Researcher: The target is a bacterial NodB homology domain-containing protein.

Target sequence: MTASEAASSNREVLLVVSVDTEEDNWVPTRTGITLENIQELRRLAGAFDRWGVRATYFTTYQVAVQPRAVAVLREIAAGSAAEIGAHLHPWNTPPLEEAPLPRNSVMKNLPPELQLAKLQRLTAALREAFGAAPTAFRAGRFGLGSDAVSALLSCGYRVDSSVTPFVSWEAFDDCPTFVGAPLNAYRIGAGQDVRVPAPHGSLVEIPVTCGYTRLSSLRWPIVHRVLRARAARAVRVPGLLARLGIAKLTILTPEFESVRDMLALSQGALAGGVRHLHLFFHSVALRPGLSPWTSSAESVERVYATIERYLEGLSKMVSVRFATVSEAQRALGFGVAEPPRPARQRDPVGLEGCRADLSPSGRDRPHG

Starting minibinder: MKEEFEKLMKKAFFEFAEDAKKNGDLNPVEFEQLAMIYSKKMMELQNSGIENEEEYEAQVKEFMQKLKDFVKKR

Modeller: All structures and effects of sequence changes here are inferred from predictions, not measured.

Researcher: What does E18→S/L26→Y do? In the binder's first helix, E18 hydrogen-bonds to target S295, while loop residue L26 grazes target F256.

Modeller: The predicted effect is strongly negative. No reliable binding pose emerges, so the contacts cannot show which replacement is responsible.

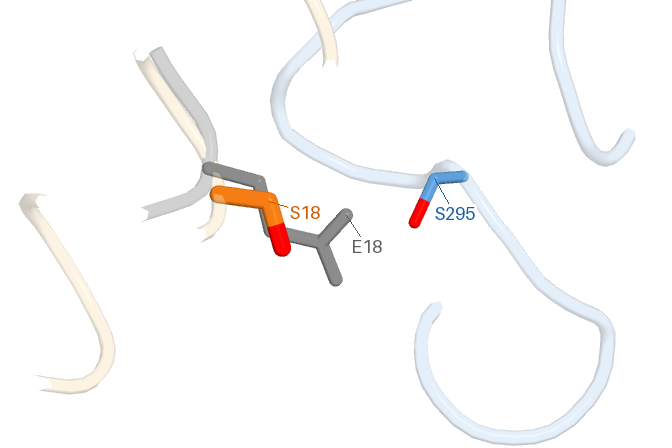
E18→S beside target S295, with the old side chain gray, the new one orange and target residues blue. Each close-up shows one of several predicted models, with close polar atoms joined by dashes; the text follows the consensus of the predictions, so the two can differ.

Researcher: And F13→L/Q33→S/Q46→Y? F13 rests on target P292. In the second helix, Q33 lies against target W169 and F172, and Q46 brushes target V27, P28 and T29.

Modeller: This is a much poorer predicted binder, again with an uncertain pose. Serine may be too short to cover the aromatic pair, but its effect isn't isolated.

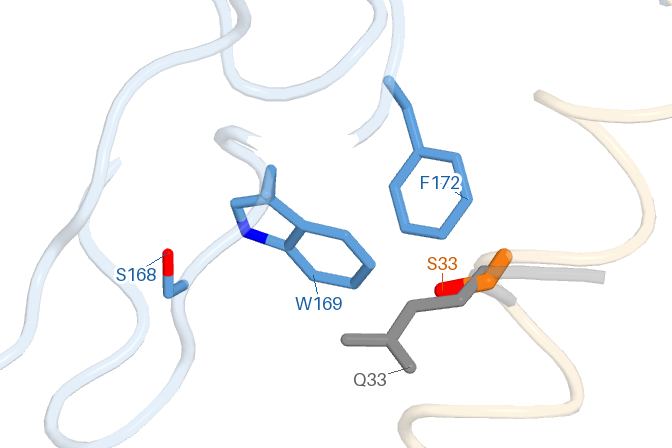
Q33→S with target S168, W169 and F172.

Researcher: Take F14→K/A17→L/K21→R, all in the first helix. F14 covers target L290, S291 and P292, which A17 just reaches. K21 touches target F256, hydrogen-bonds to the E255 and W293 backbones, and forms a salt bridge with E257.

Modeller: A large predicted loss. L17 meets target P292, but K14 touches only S295 and R21 holds nothing steadily. Giving up both the ring's coverage and the lysine's bonds probably loosens this helix.

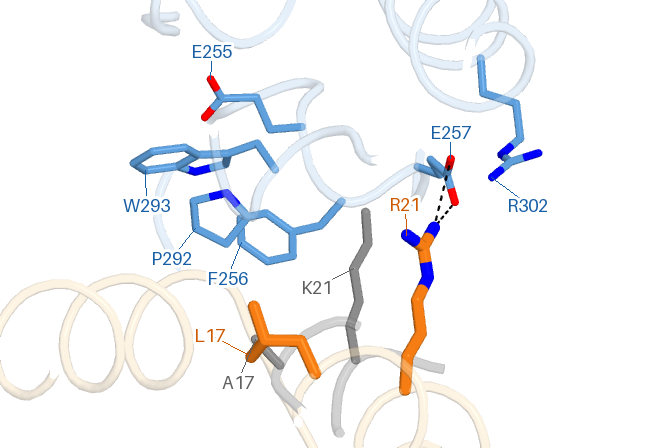
K21→R and A17→L with target E255, F256, E257, P292 and W293.

Researcher: What about F14→G/K21→R, changing that same ring and lysine?

Modeller: It is expected to reduce affinity sharply. R21 keeps target F256 and the W293 backbone bond, but G14 makes no lasting contact. Glycine leaves the target loop uncovered and may also destabilize the helix.

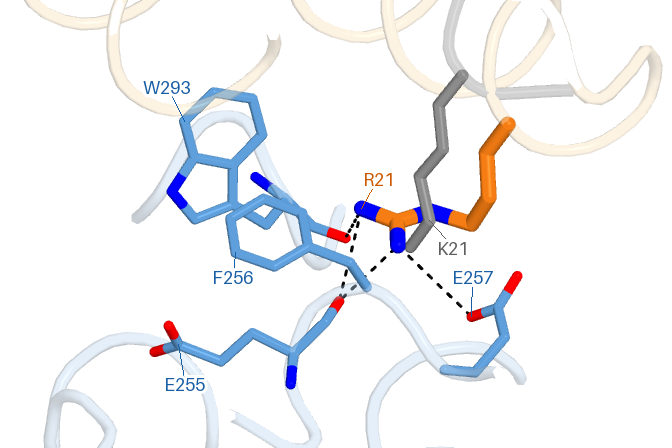
K21→R with target E255, F256, E257 and W293.

Researcher: N27→T/F31→R? Loop residue N27 touches target K248 and hydrogen-bonds to the L249 backbone. F31, in the second helix, sits against target F256, P292 and W293.

Modeller: The pair is predicted to be highly deleterious, and no dependable pose remains. Putting a charge into that nonpolar patch is one plausible cause.

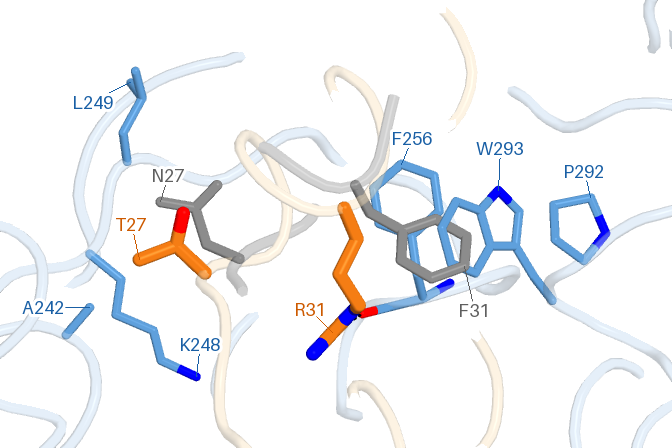
F31→R and N27→T with target K248, L249, F256, P292 and W293.

Researcher: How about F31→I/Q33→N, at the residues facing target F256/W293 and W169/F172, respectively?

Modeller: Another large predicted loss, with the placement unresolved. Isoleucine branches near the backbone and may fit badly, or asparagine may lack the reach.

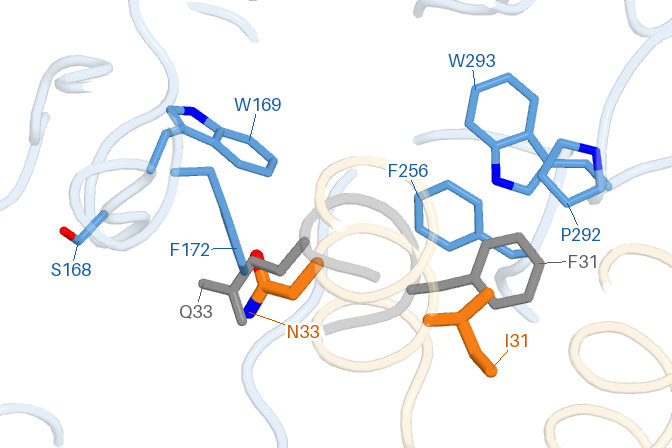
Q33→N and F31→I with target W169, F172, F256 and W293.

Researcher: Consider P28→A/K73→A. Binder P28, early in the second helix, touches target T250, T253 and F256. K73, in the third, has no persistent contact.

Modeller: The predicted effect is positive, and this variant becomes the incumbent. A28 contacts target F256 and E257, bonding to the latter through its backbone, although K21 loses its salt bridge. Alanine has the backbone NH that proline lacks, which may help. A73 only skims target R236, but could contribute.

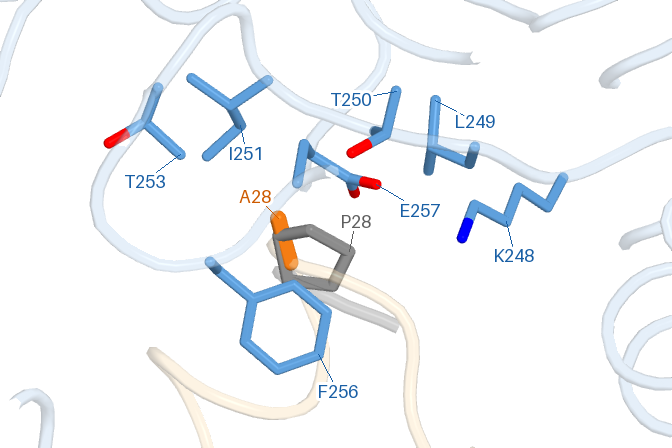
P28→A with target T250, T253, F256 and E257.

Researcher: On that design, N27→T/S39→D? N27 contacts target K248 and L249. S39, in the second helix, bonds to the target's W26 backbone and touches its P28.

Modeller: It is a far poorer predicted binder. D39 bonds to target W26 and forms a salt bridge with R141, but T27 loses L249. Both variants containing T27 fare badly, suggesting that asparagine's backbone-bonding geometry matters, though aspartate may also be costly.

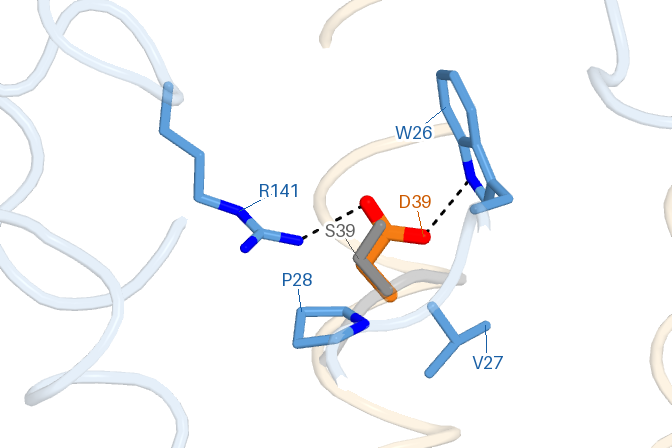
S39→D with target W26, V27, P28 and R141.

Researcher: F31→L/A35→N/K40→S, along the second helix? F31 contacts target F256, P292 and W293, and A35 touches target W26. K40 meets target P102 and forms a salt bridge with D173.

Modeller: These are expected to enhance affinity, and all carry forward into the new incumbent. L31 retains target F256 and W293, N35 adds a hydrogen bond to W26, and S40 hydrogen-bonds to D173. Binder A17 and K21 now lie against target W293, perhaps because the smaller leucine lets them settle. No single replacement can be credited.

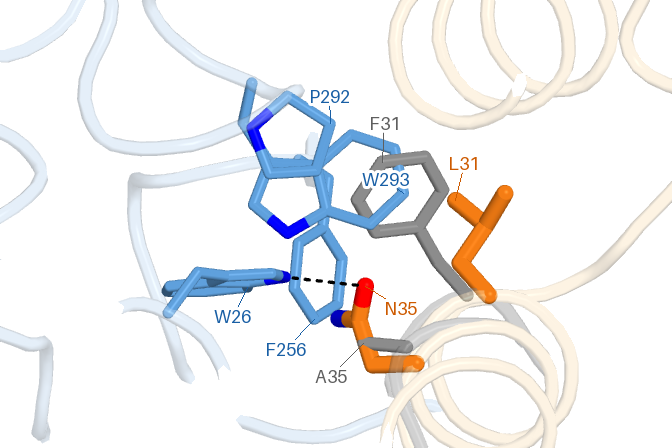
F31→L and A35→N with target W26, F256, P292 and W293.

Researcher: Now K21→R/R74→N. K21 bonds to the target's E255 backbone and touches F256 and W293. The binder's terminal R74 lies near target R233, a like charge.

Modeller: The result is predicted to be neutral, so the incumbent stays. N74 removes one repulsion, but R21 approaches target R302 and loses the E255 bond. These effects may cancel. Arginine's tolerance here points toward the replacements accompanying it in the earlier losses.

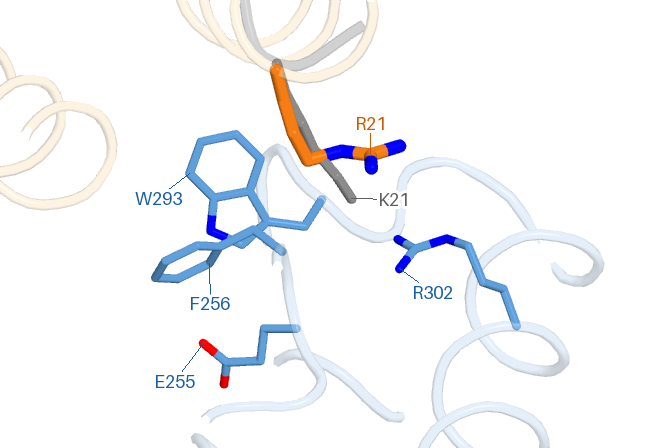
K21→R with target E255, F256, W293 and R302.

Researcher: A17→L/S40→A? A17 touches target W293, and S40 bonds to target D173.

Modeller: The predicted effect is very negative. L17 contacts target P292 and W293, while binder K21 loses W293 and L31 loses F256, suggesting crowding. A40 touches target P102 but cannot keep the D173 bond, which may matter too.

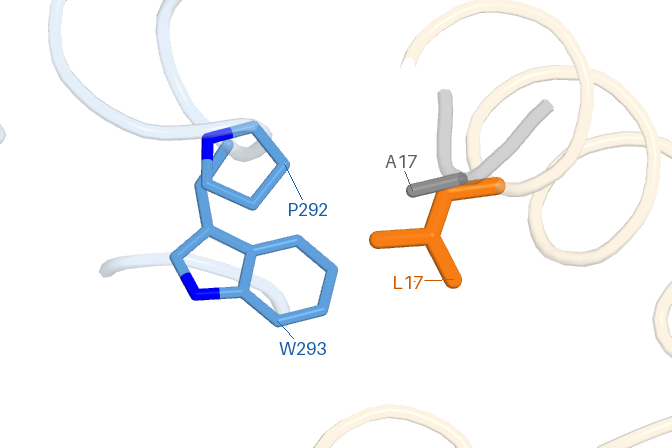
A17→L with target P292 and W293.

Researcher: What of E18→R/Q33→M? E18 bonds to target S295. Q33 bonds to the target's S168 backbone and lies on W169 and F172.

Modeller: Predicted affinity is about unchanged. R18 rests against target P292 and S295, and M33 keeps both aromatics. Given the losses involving serine and asparagine, length seems more important than polarity at binder position 33.

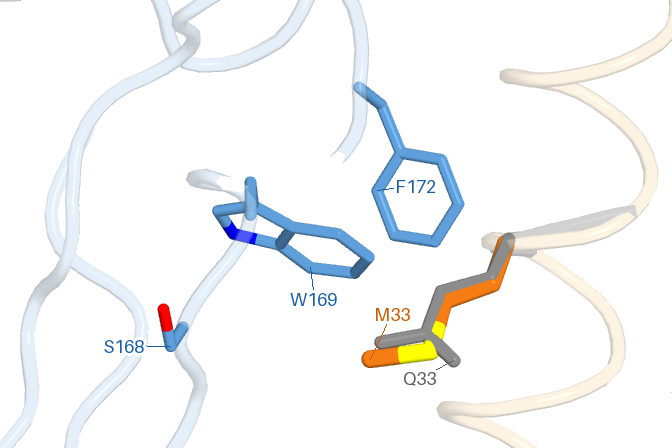
Q33→M with target S168, W169 and F172.

Researcher: F14→I/S40→P? F14 now spans target W26, L290, S291 and P292, and S40 bonds to target D173.

Modeller: This is a poorer predicted binder. I14 keeps only target P292. P40 touches target P102, R141 and D173 without the hydrogen bond. Reduced coverage and a proline straining the helix are both plausible causes.

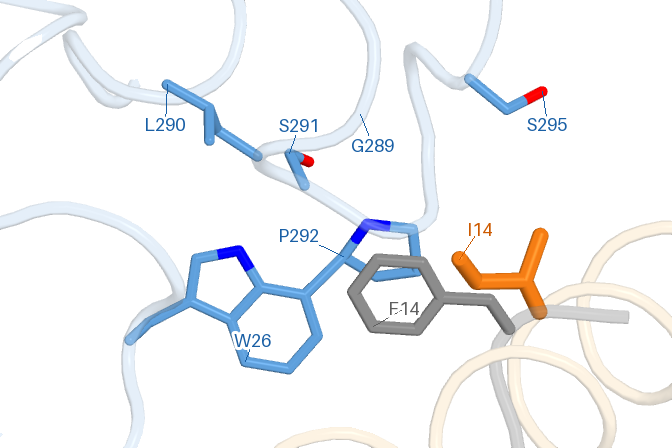
F14→I with target W26, L290, S291 and P292.

Researcher: V29→I/E32→M/R74→N? In the second helix, V29 contacts target V167, W169, L249 and I251, and E32 touches W169. R74 neighbours target R233.

Modeller: The combination is predicted to be neutral. I29 adds target T250, M32 extends to F142, I251, F256 and F280, and the N74 backbone bonds to target R243. The contacts don't explain why this extra packing brings no predicted gain.

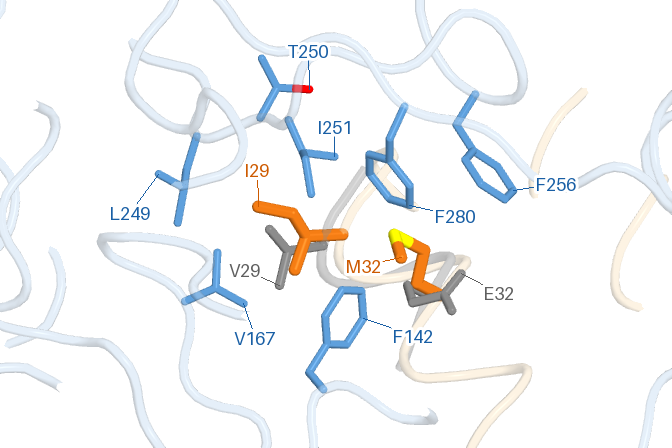
V29→I and E32→M with target F142, V167, I251, F256 and F280.

Researcher: E18→K/E44→D? E18 has its bond to target S295, and E44, in the second helix, touches target P102.

Modeller: There is no clear predicted gain or loss. K18 trades the bond for contact with target P292, and D44 keeps P102. The S295 bond appears dispensable, which casts suspicion on L26→Y in the first variant, though serine's shortness could also matter.

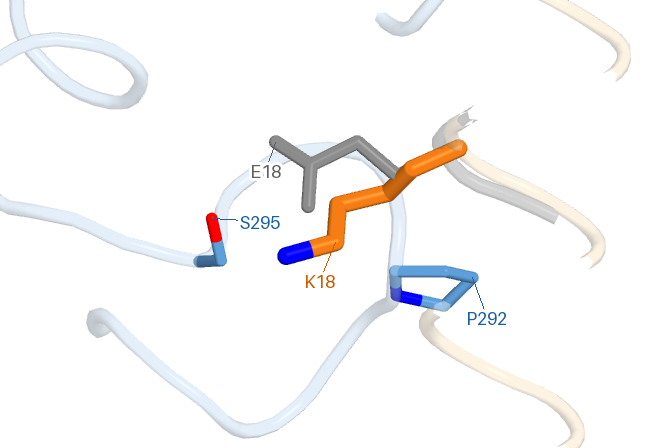
E18→K with target P292 and S295.

Researcher: And K21→R/E32→M/N47→Q? K21 contacts target E255, F256 and W293, and E32 touches target W169. N47, late in the second helix, bonds to the target's P100 backbone.

Modeller: The predicted effect is negligible. M32 again reaches target F142, F256 and F280, but R21 nears R302 and Q47 touches P100 without bonding. Added packing may offset the weaker polar interactions.

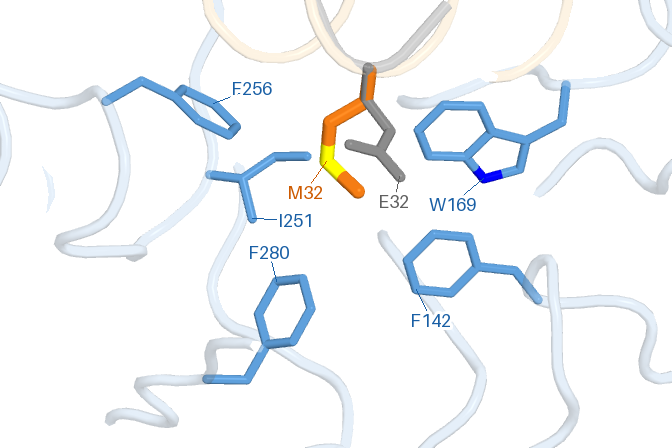
E32→M with target F142, W169, F256 and F280.

Researcher: Which design comes out best?

Modeller: The incumbent carrying P28→A/F31→L/A35→N/K40→S/K73→A, a far better predicted binder than the start, with a confidently modelled interface.

Final sequence: MKEEFEKLMKKAFFEFAEDAKKNGDLNAVELEQLNMIYSSKMMELQNSGIENEEEYEAQVKEFMQKLKDFVKAR

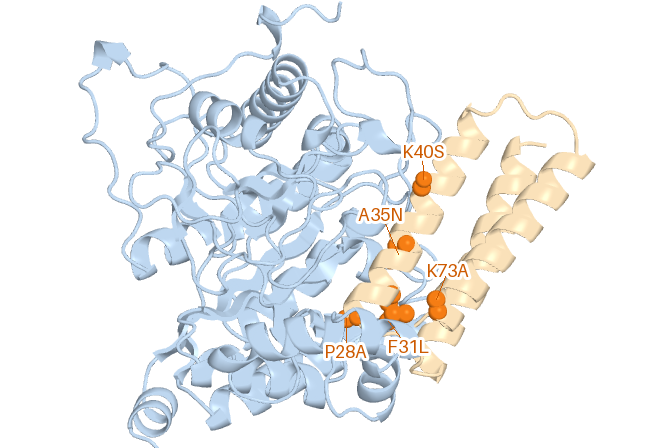
The final complex, with the target pale blue, the binder pale orange and side chains that differ from the start as orange spheres.

Researcher: What does this target want from a binder?

Modeller: The predictions favor nonpolar coverage of its aromatic, loop-rich surface. That means a broad ring at binder position 14 over target L290 to P292, and alanine at 17 with leucine at 31 beside target W293. Binder V29 and M36, with a long side chain at 33, cover the target's W169/F172 region, while Y38, M42 and M43 cover its W26 to P28.

They also favor compact residues at polar contacts: binder N27 by target L249, A28 by E257, N35 by W26 and S40 by D173. Binder positions 18, 32, 44 and 74 look tolerant.

They disfavor losing F14, enlarging A17, shortening Q33, threonine at 27, and arginine or isoleucine at 31, though each appears only alongside other replacements. Extra packing or a new salt bridge does not guarantee a predicted gain.